# Antibody Fv variants against a Bacillales acyl carrier protein

Target, acyl carrier protein from Bacillales: MSTLEAYNMAFRNGLELEDDVVLEEMKLGESTEWDSIGHMTLIAEIEDAFDVYIDSDEMTEFHSYQSGIALLQRLGVDIQS

Starting heavy and light chains, each numbered sequentially: VH: QVQLQQPGAEVVKPGASVRLSCKASGYDFTRFAINWVKQRPGQGLEWIGNIDPEDGDTNHNEKFKSKATLTADTSSSTAYMQLSSLTSDDSAVYYCARQKRKTYAMSYWGQGTTLTVSS VL: DVQMTQSPASLSVSVGETVTITCRASENIDNKLAWYQQKQGKSPQLLVYAASNLHAGVPSRFSGSGSGTQYSLKINSLQSEDFGSYYCQHTYTDDFTFGSGTKLEIK

Here is the predicted structure of the unmutated complex.
């Protein structure tokens, strides 16, 4: 499984998404499924998928599909688009 | 790069104690628990226990509770396992492994220390 | 505590075949199960976590499935590098028990 596939799976599992949801358009607080509770479960899925720790400042940095990729790259995880 | 470094071999006498080390690098040692796993020659894997380096909290397989003492030194990013009252049954490879934060699966492993208990 | 029964103990198969290894827990473990591969003389490596999540970097020919007390690891289109030993492990309680292992040998 590629790192992009793992990233997408973490979104679908963490936010309990249907297969037809367009992940690239999702934003924290704007997408229905991505509320504050959904954010916490998404962070946990990402941490476990990529073996990283995401602190409270980094949690606020992660507010869109794209910003999550950027955060992971800064933490040393290269997401293959 | 996450690494768990273990000495390759230790030779000790029956009745003695030994302290095995697992030096972590490439990540914040305090954020991930370290597990210890035993494997006798030609045998399967046995979970010994784990330690949370942040607060020193431990869990043990009941079989190993009196045999193994788990500690962590955050200043050196090193986890330790002391094995006491050694017998030939303790001769095995001992791995340390870092667990995931939520599901606890062991995603990074040391290369193992081969312990030989010999008269 | 939770007992793990893994089968088969060994399997002799050819490259290109499909393999299924099973693991049964003595009680419901709520998908808190991992699969590991160990090649001769090497450390174990994680394949699957949380019953069905493929660990990053693991080939897609590996898949985990199951729920409750019964879990499986499937290897589609076996490759020569897939030979070795396979272990399940539950992480449901504070005692992380391994299954007894499955040795996968080239036929």
């Amino acid at each position: 499984m590629s790192t992009l596939e793992a990233y997408n799976m973490a979104f679908r599992n963490g936010l309990e998404l249907e297969d037809d949801v367009v992940l690239e358009e999702m934003k924290l607080g704007e997408s229905t499924e991505w509320d504050s509770i959904g954010h916490m479960t998404l962070i946990a899925e990402i941490e476990d998928a990529f073996d990283v720790y995401i602190d409270s400042d980094e949690m606020t940095e992660f507010h869109s599909y794209q910003s999550g990729i950027a955060l992971l790259q800064r933490l040393g995880v290269d997401i293959q688009s | 790069q996450v690494q768990l470094q273990q000495p390759g071999a230790e030779v000790v006498k029956p009745g003695a104690s030994v302290r095995l080390s697992c030096k972590a690098s490439g990540y914040d040692f305090t954020r991930f628990a370290i597990n210890w796993v035993k494997q006798r020659p030609g045998q399967g894997l046995e979970w010994i226990g784990n330690i949370d380096p942040e607060d020193g909290d431990t869990n043990h397989n009941e079989k190993f509770k009196s045999k193994a003492t788990l500690t962590a030194d955050t200043s050196s990013s090193t986890a330790y396992m002391q094995l006491s009252s050694l017998t030939s049954d303790d001769s095995a490879v001992y791995y340390c492994a870092r667990q995931k934060r939520k599901t606890y699966a062991m995603s990074y492993w040391g290369q193992g220390t081969t312990l030989t208990v010999s008269s | 505590d939770v007992q793990m029964t893994q089968s088969p103990a060994s399997l002799s198969v050819s490259v290109g075949e499909t393999v299924t290894i099973t693991c049964r827990a003595s009680e419901n473990i709520d998908n808190k199960l991992a699969w590991y591969q160990q090649k001769q003389g090497k450390s174990p490596q994680l394949l699957v976590y949380a019953a069905s999540n493929l660990h990053a970097g693991v080939p897609s020919r590996f898949s985990g499935s199951g729920s409750g007390t019964q879990y499986s690891l499937k290897i589609n289109s076996l490759q020569s590098e897939d030979f070795g030993s396979y272990y399940c492990q539950h992480t449901y309680t504070d005692d992380f028990t391994f299954g007894s292992g499955t040795k996968l040998e080239i036929k």

All structures and mutational effects here come from computational prediction rather than measurement.

## 1. Heavy Asp28Glu

Heavy Asp28, in CDR-H1, has no steady contact with the target. Under Asp28Glu, predicted affinity falls sharply, and the starting design stays. The variant has no reliable modelled pose, and the contacts do not explain why a slightly longer acid costs so much.

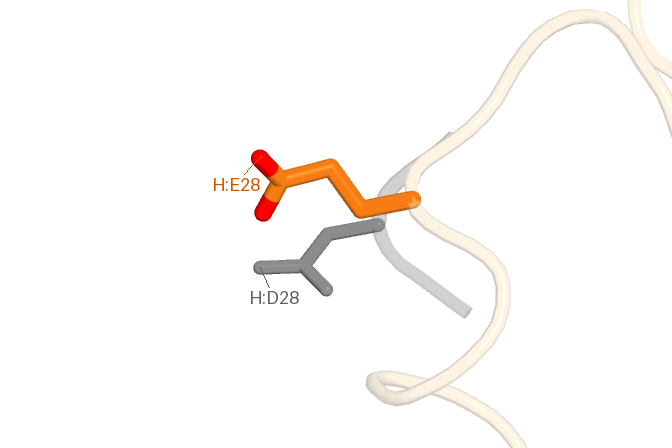
Heavy Asp28Glu, with the old side chain gray and the new one orange; target residues, blue in these close-ups, are too distant to appear. In every panel, a dashed line is a polar contact in that particular model; the discussion ignores those that don't recur across predictions.

## 2. Light Tyr49Phe

Light Tyr49 is a framework residue lying against target Asp48. With Tyr49Phe installed, the Fv is expected to be an inferior binder, so the mutation is dropped. Phenylalanine only grazes target Asp48 and Ala49, and heavy Arg101 loses its salt bridge to target Glu47 and its backbone hydrogen bond to Asp48. The tyrosine hydroxyl may help seat the ring beside this polar patch.

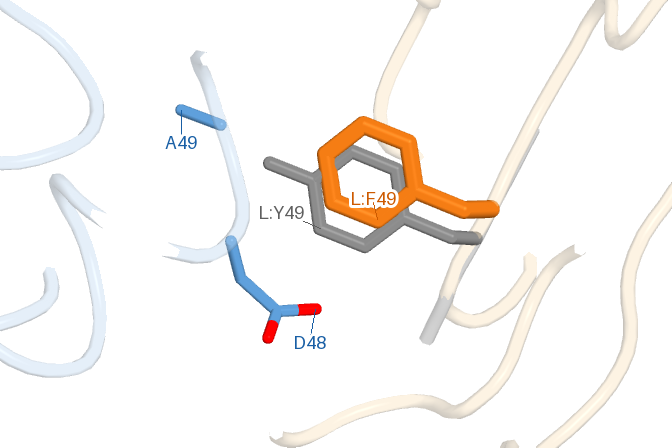
Light Tyr49Phe beside target Asp48 and Ala49.

## 3. Light Ala56Leu

Light Ala56, in CDR-L2, just brushes target Met1 and Ala49. Set against the starting design, the Ala56Leu variant is a stronger predicted binder and becomes the best design so far. Leucine reaches target Thr3 and Phe50, probably covering nonpolar surface that alanine is too short to bury.

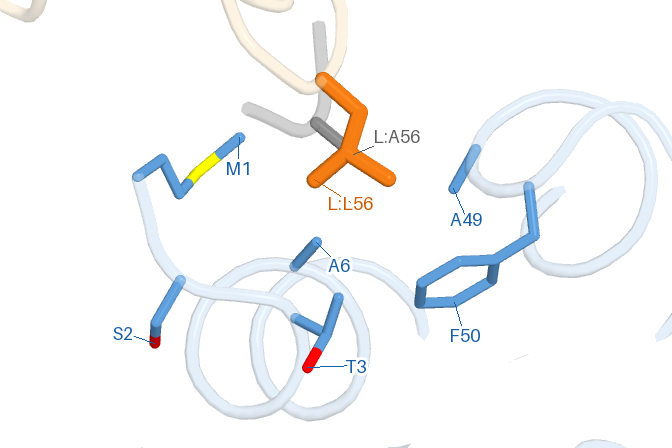
Light Ala56Leu with target Met1, Ser2, Thr3, Ala6, Ala49 and Phe50.

## 4. Heavy Thr103Leu

Heavy Thr103, in CDR-H3, hydrogen-bonds to target Asp48 through both backbone and side chain. With Thr103Leu in place, the modelled binder falls far short of the best design so far, and threonine stays. Only the backbone bond survives, and heavy Lys102 comes away from target Ala44. A side chain with no hydrogen-bond donor seems ill suited to this acidic surface.

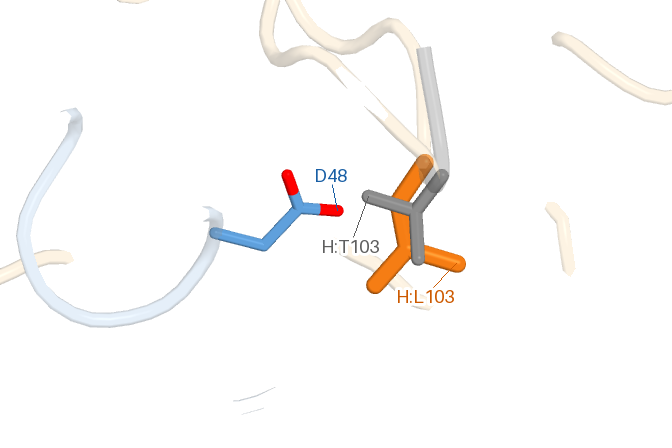
Heavy Thr103Leu next to target Asp48.

## 5. Heavy Lys100Arg

Heavy Lys100, in CDR-H3, rests on target Asp48, hydrogen-bonds to its backbone and forms a salt bridge with target Asp51. The Lys100Arg variant is predicted to bind much less tightly than the best design so far and is discarded.

Arginine keeps the hydrogen bond but moves the salt bridge to Asp48. Heavy Arg98 and Arg101 make new bonds to Asp51, while Arg101 loses those to target Glu47 and Asp48, and heavy Phe32 leaves target Tyr53. The bulkier charged group apparently rearranges a network that fits lysine.

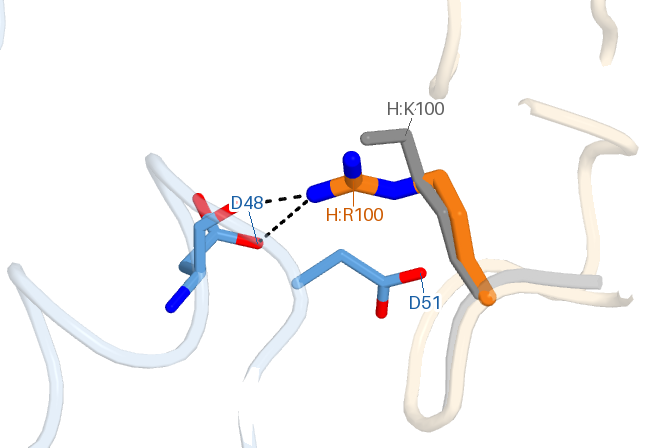
Heavy Lys100Arg with target Asp48 and Asp51, the old binder superposed on the new pose.

## 6. Heavy Lys100Met

This mutation puts an uncharged chain of similar length in place of the lysine linking target Asp48 and Asp51. In the prediction, Lys100Met strongly disfavors complex formation, so lysine stays. Methionine still lies against Asp48 but makes neither polar bond. Heavy Arg98 gains a salt bridge to Asp51, which does not appear to replace the lost amino group.

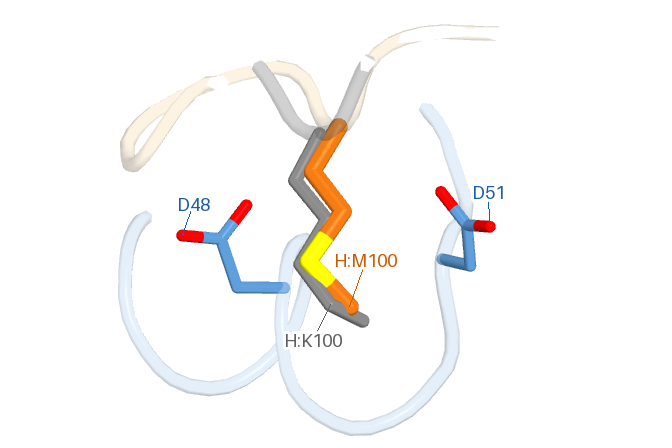
Heavy Lys100Met near target Asp48 and Asp51.

## 7. Heavy Ser107Ile

Heavy Ser107, in CDR-H3, hydrogen-bonds to target Asp51. Under Ser107Ile, computed affinity drops steeply, and the mutation is rejected. Isoleucine touches Asp51 without bonding to it. Heavy Arg101 also loses its bonds to target Glu47 and Asp48, and light Tyr49 comes off Asp48, suggesting that the branched, nonpolar side chain unsettles the surrounding interface.

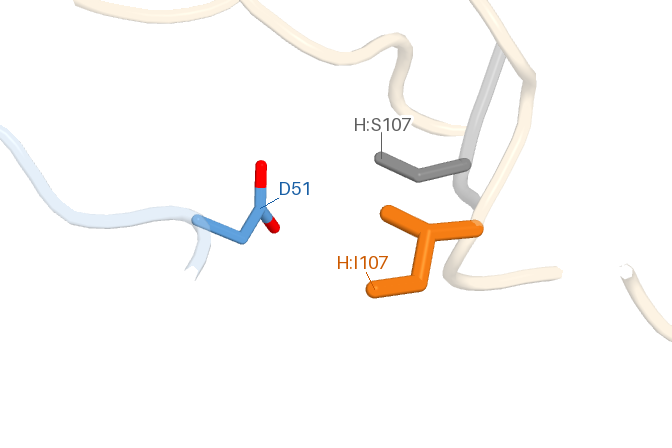
Heavy Ser107Ile beside target Asp51.

## 8. Light Leu54Pro

Light Leu54, in CDR-L2, makes only glancing contact with target Met1 in the best design so far. With Leu54Pro installed, the Fv is predicted to be a superior binder, and proline is carried forward alongside light Leu56. The ring sits against target Met1 and Met9, and light Asn53 now meets Met9 too. Proline may hold the loop in a shape that suits these nonpolar side chains.

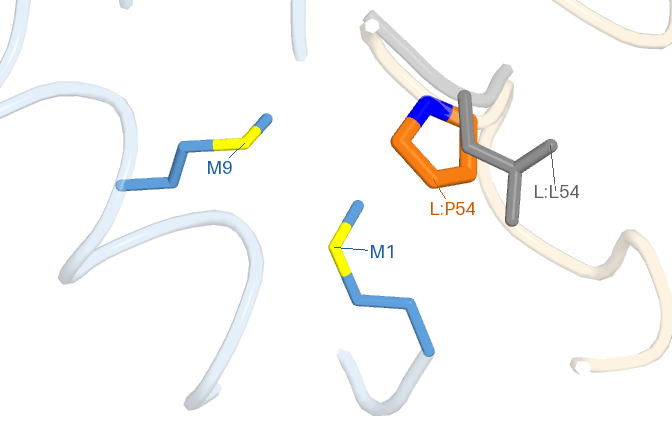
Light Leu54Pro with target Met1 and Met9.

## 9. Heavy Arg101Tyr

Heavy Arg101, in CDR-H3, forms a salt bridge with target Glu47, lies against Tyr53 and bonds to Asp48 through its own backbone. Set against the best design so far, the Arg101Tyr variant is a far weaker predicted binder and is not kept. No dependable pose emerges. Losing the positive charge opposite Glu47 is a plausible cause.

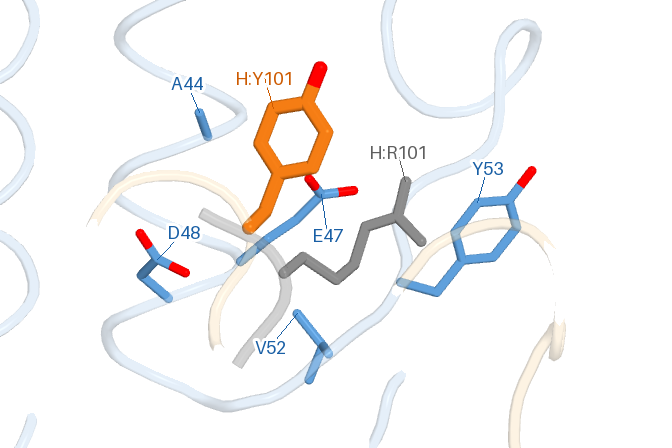
Heavy Arg101Tyr with target Ala44, Glu47, Asp48, Val52 and Tyr53.

## 10. Heavy Thr103Trp

A large aromatic residue replaces heavy Thr103, whose hydroxyl and backbone both bond to target Asp48. With Thr103Trp in place, the modelled binder outbinds the best design so far and takes its place.

Tryptophan keeps the backbone bond, spreads over target Glu45 and Asp48, and hydrogen-bonds to Glu45. Heavy Lys102 also meets Glu45, and light Asn53 gains a hydrogen bond to target Asn13. Unlike leucine, the indole offers an NH donor along with broad packing, which probably suits this acidic helix.

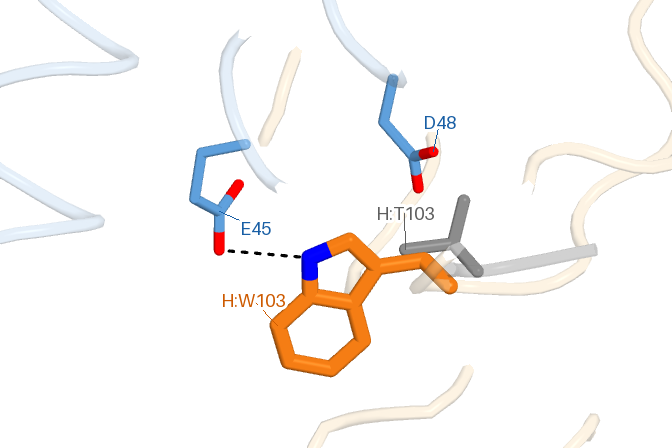
Heavy Thr103Trp with target Glu45 and Asp48.

## 11. Heavy Trp103Ile

Heavy Trp103 now covers target Glu45 and Asp48 and bonds to both. The Trp103Ile variant is expected to bind far less tightly, so tryptophan stays. Isoleucine retains only the backbone bond to Asp48. Heavy Lys102 leaves Glu45 and light Asn53 loses its bond to target Asn13, although light Pro54 regains contact with target Met9. As with leucine, the missing side-chain donor is a likely cause.

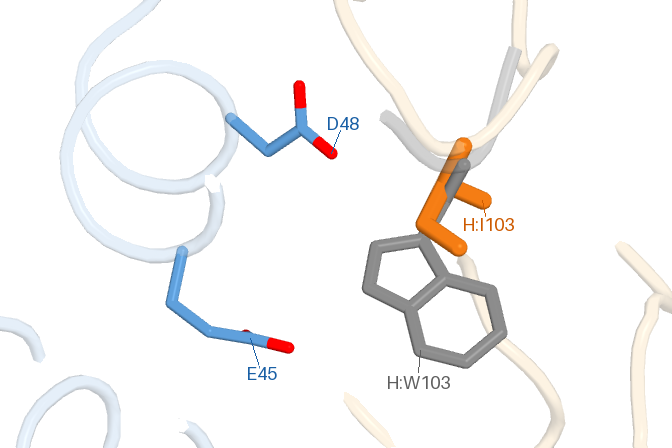
Heavy Trp103Ile near target Glu45 and Asp48.

## 12. Heavy Ser107Gln

Here a longer polar residue replaces the serine that bonds to target Asp51. Relative to the best design so far, Ser107Gln is computed to disfavor complex formation heavily, and it is dropped. Yet glutamine both touches and hydrogen-bonds to Asp51, heavy Lys102 gains a salt bridge to target Glu45, and light Pro54 meets target Met9. These contacts do not account for the result, though the position may simply need a small residue.

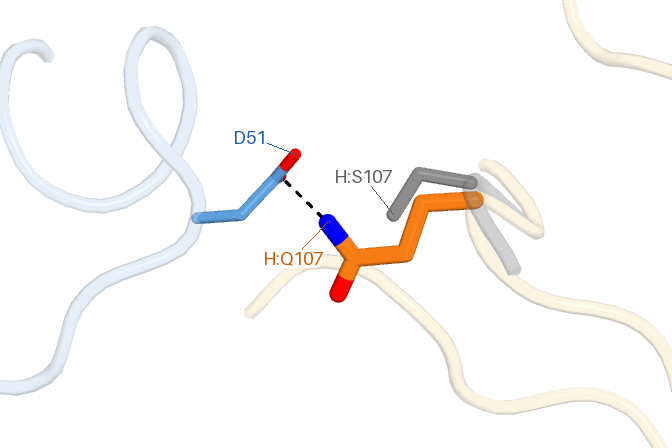
Heavy Ser107Gln beside target Asp51.

## 13. Heavy Lys100Tyr

An aromatic ring replaces heavy Lys100, the partner of target Asp51 and of the Asp48 backbone. Under Lys100Tyr, predicted affinity goes down greatly, and lysine remains. The variant cannot be placed on the target with confidence. Taken with arginine and methionine, this suggests that the site needs both lysine's charge and its slim shape.

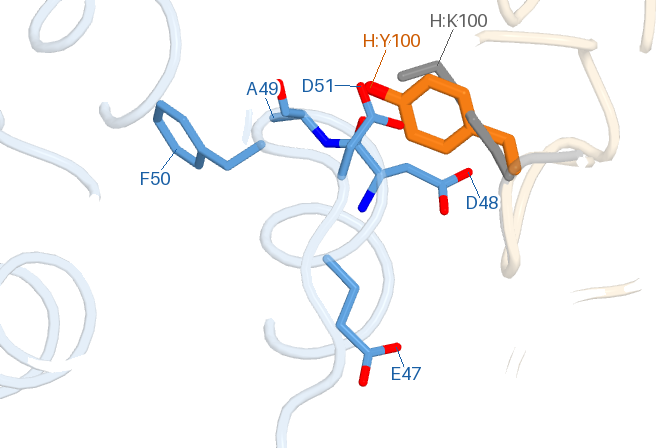
Heavy Lys100Tyr superposed on the earlier design's pose, with target Glu47, Asp48, Ala49, Phe50 and Asp51.

## 14. Heavy Arg98Tyr

Heavy Arg98, at the base of CDR-H3, hydrogen-bonds to the backbone of target Asp51. With Arg98Tyr installed, the Fv is expected to be a markedly inferior binder, and the mutation is discarded. The prediction settles on no trustworthy pose. Tyrosine probably cannot reproduce arginine's flexible reach and positive charge at this acidic loop.

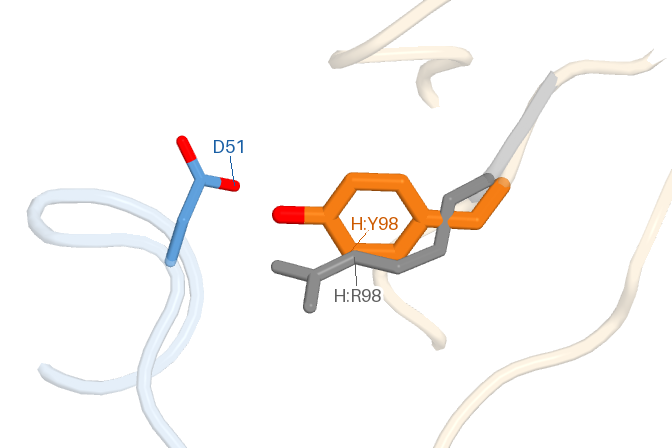
Heavy Arg98Tyr superposed on the earlier design's pose, near target Asp51.

## 15. Heavy Ser107Asp

This mutation exchanges the hydroxyl that bonds to target Asp51 for a carboxylate. Set against the best design so far, the Ser107Asp variant is a much weaker predicted binder, so serine stays. The pose becomes uncertain. Aspartate would remove a donor and set a negative charge beside Asp51, making repulsion a likely explanation.

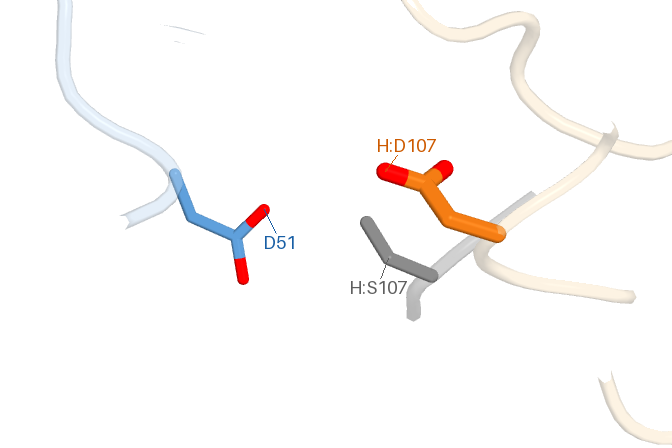
Heavy Ser107Asp next to target Asp51.

## 16. Heavy Arg98Ala

Heavy Arg98, which reaches the backbone of target Asp51, is cut back to a methyl group. With Arg98Ala in place, the modelled binder greatly underperforms the best design so far and is set aside. Again there is no reliable pose. Since small and bulky replacements both fare poorly, arginine's charge and hydrogen bonding probably matter more than the space it fills.

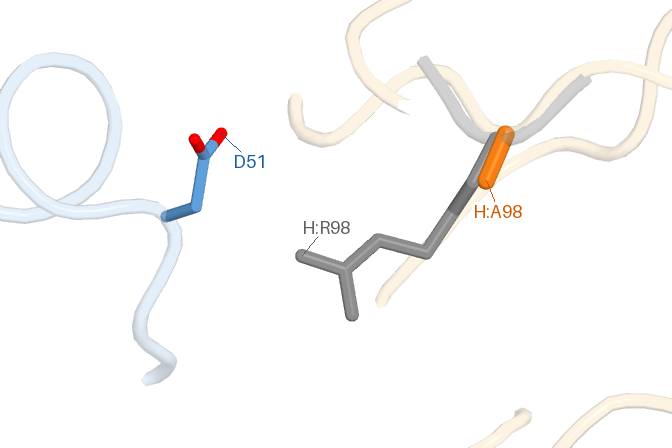
Heavy Arg98Ala superposed on the earlier design's pose, near target Asp51.

## 17. Heavy Arg101Pro

Proline replaces heavy Arg101, which engages target Glu47, Asp48 and Tyr53. The Arg101Pro variant is predicted to bind less tightly than the best design so far and is not adopted.

The pose shifts, bringing proline against target Ala44, Glu45 and Asp48. Heavy Arg31 takes over the salt bridge to Glu47, and the backbone of heavy Val2 bonds to target Asp51. However, heavy Arg31 and Phe32 leave Tyr53, and heavy Arg98 loses its bond to Asp51. Proline lacks both a charge and a backbone NH, and the new arrangement seems to compensate only partly.

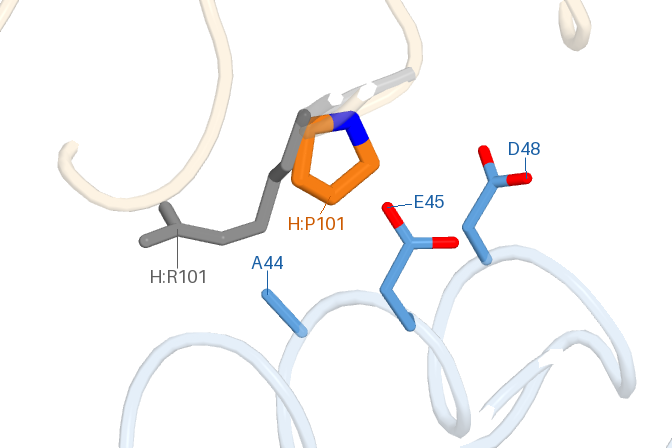
Heavy Arg101Pro with target Ala44, Glu45 and Asp48, the old binder superposed on the new pose.

## The final design and what the target favors

The best design overall is light Ala56Leu + light Leu54Pro + heavy Thr103Trp. It has a confidently modelled interface and is predicted to bind far better than the starting design.

Final sequences: VH: QVQLQQPGAEVVKPGASVRLSCKASGYDFTRFAINWVKQRPGQGLEWIGNIDPEDGDTNHNEKFKSKATLTADTSSSTAYMQLSSLTSDDSAVYYCARQKRKWYAMSYWGQGTTLTVSS VL: DVQMTQSPASLSVSVGETVTITCRASENIDNKLAWYQQKQGKSPQLLVYAASNPHLGVPSRFSGSGSGTQYSLKINSLQSEDFGSYYCQHTYTDDFTFGSGTKLEIK

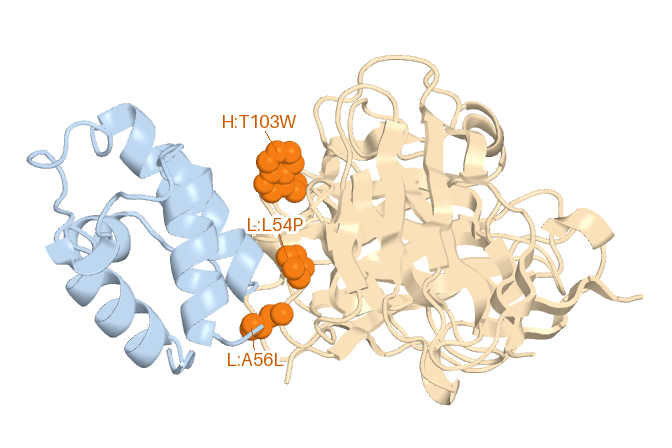
The final complex, with the target pale blue, the binder pale orange and the side chains that differ from the start as orange spheres.

The predictions favor positive charges and hydrogen-bond donors in CDR-H3, facing the target's acidic stretch from Glu45 to Asp51. Heavy Arg98 and Lys100 address Asp51, heavy Arg101 pairs with Glu47, and the backbone of heavy residues 101 to 103 grips Asp48. Heavy 107 does best as a small, neutral donor, serine. Heavy 103 favors a side-chain donor, with tryptophan ahead of threonine.

Around this core, the predictions favor nonpolar contacts from CDR-L2, with light Pro54 on target Met1 and light Leu56 on Thr3 and Phe50. Tyrosine is preferred to phenylalanine at light 49. Heavy Arg31 and Phe32 on target Tyr53, heavy Tyr108 on Asp51, and light Asn53 on Met9 and Asn13 round out the interface but were not mutated.

The modelled outcomes argue against replacing heavy Arg98, Lys100 or Arg101, against leucine or isoleucine at heavy 103, and against bulk or negative charge at heavy 107. Conservative mutations also call for caution: heavy Lys100Arg and heavy Asp28Glu both keep their charge, yet both greatly weaken predicted binding.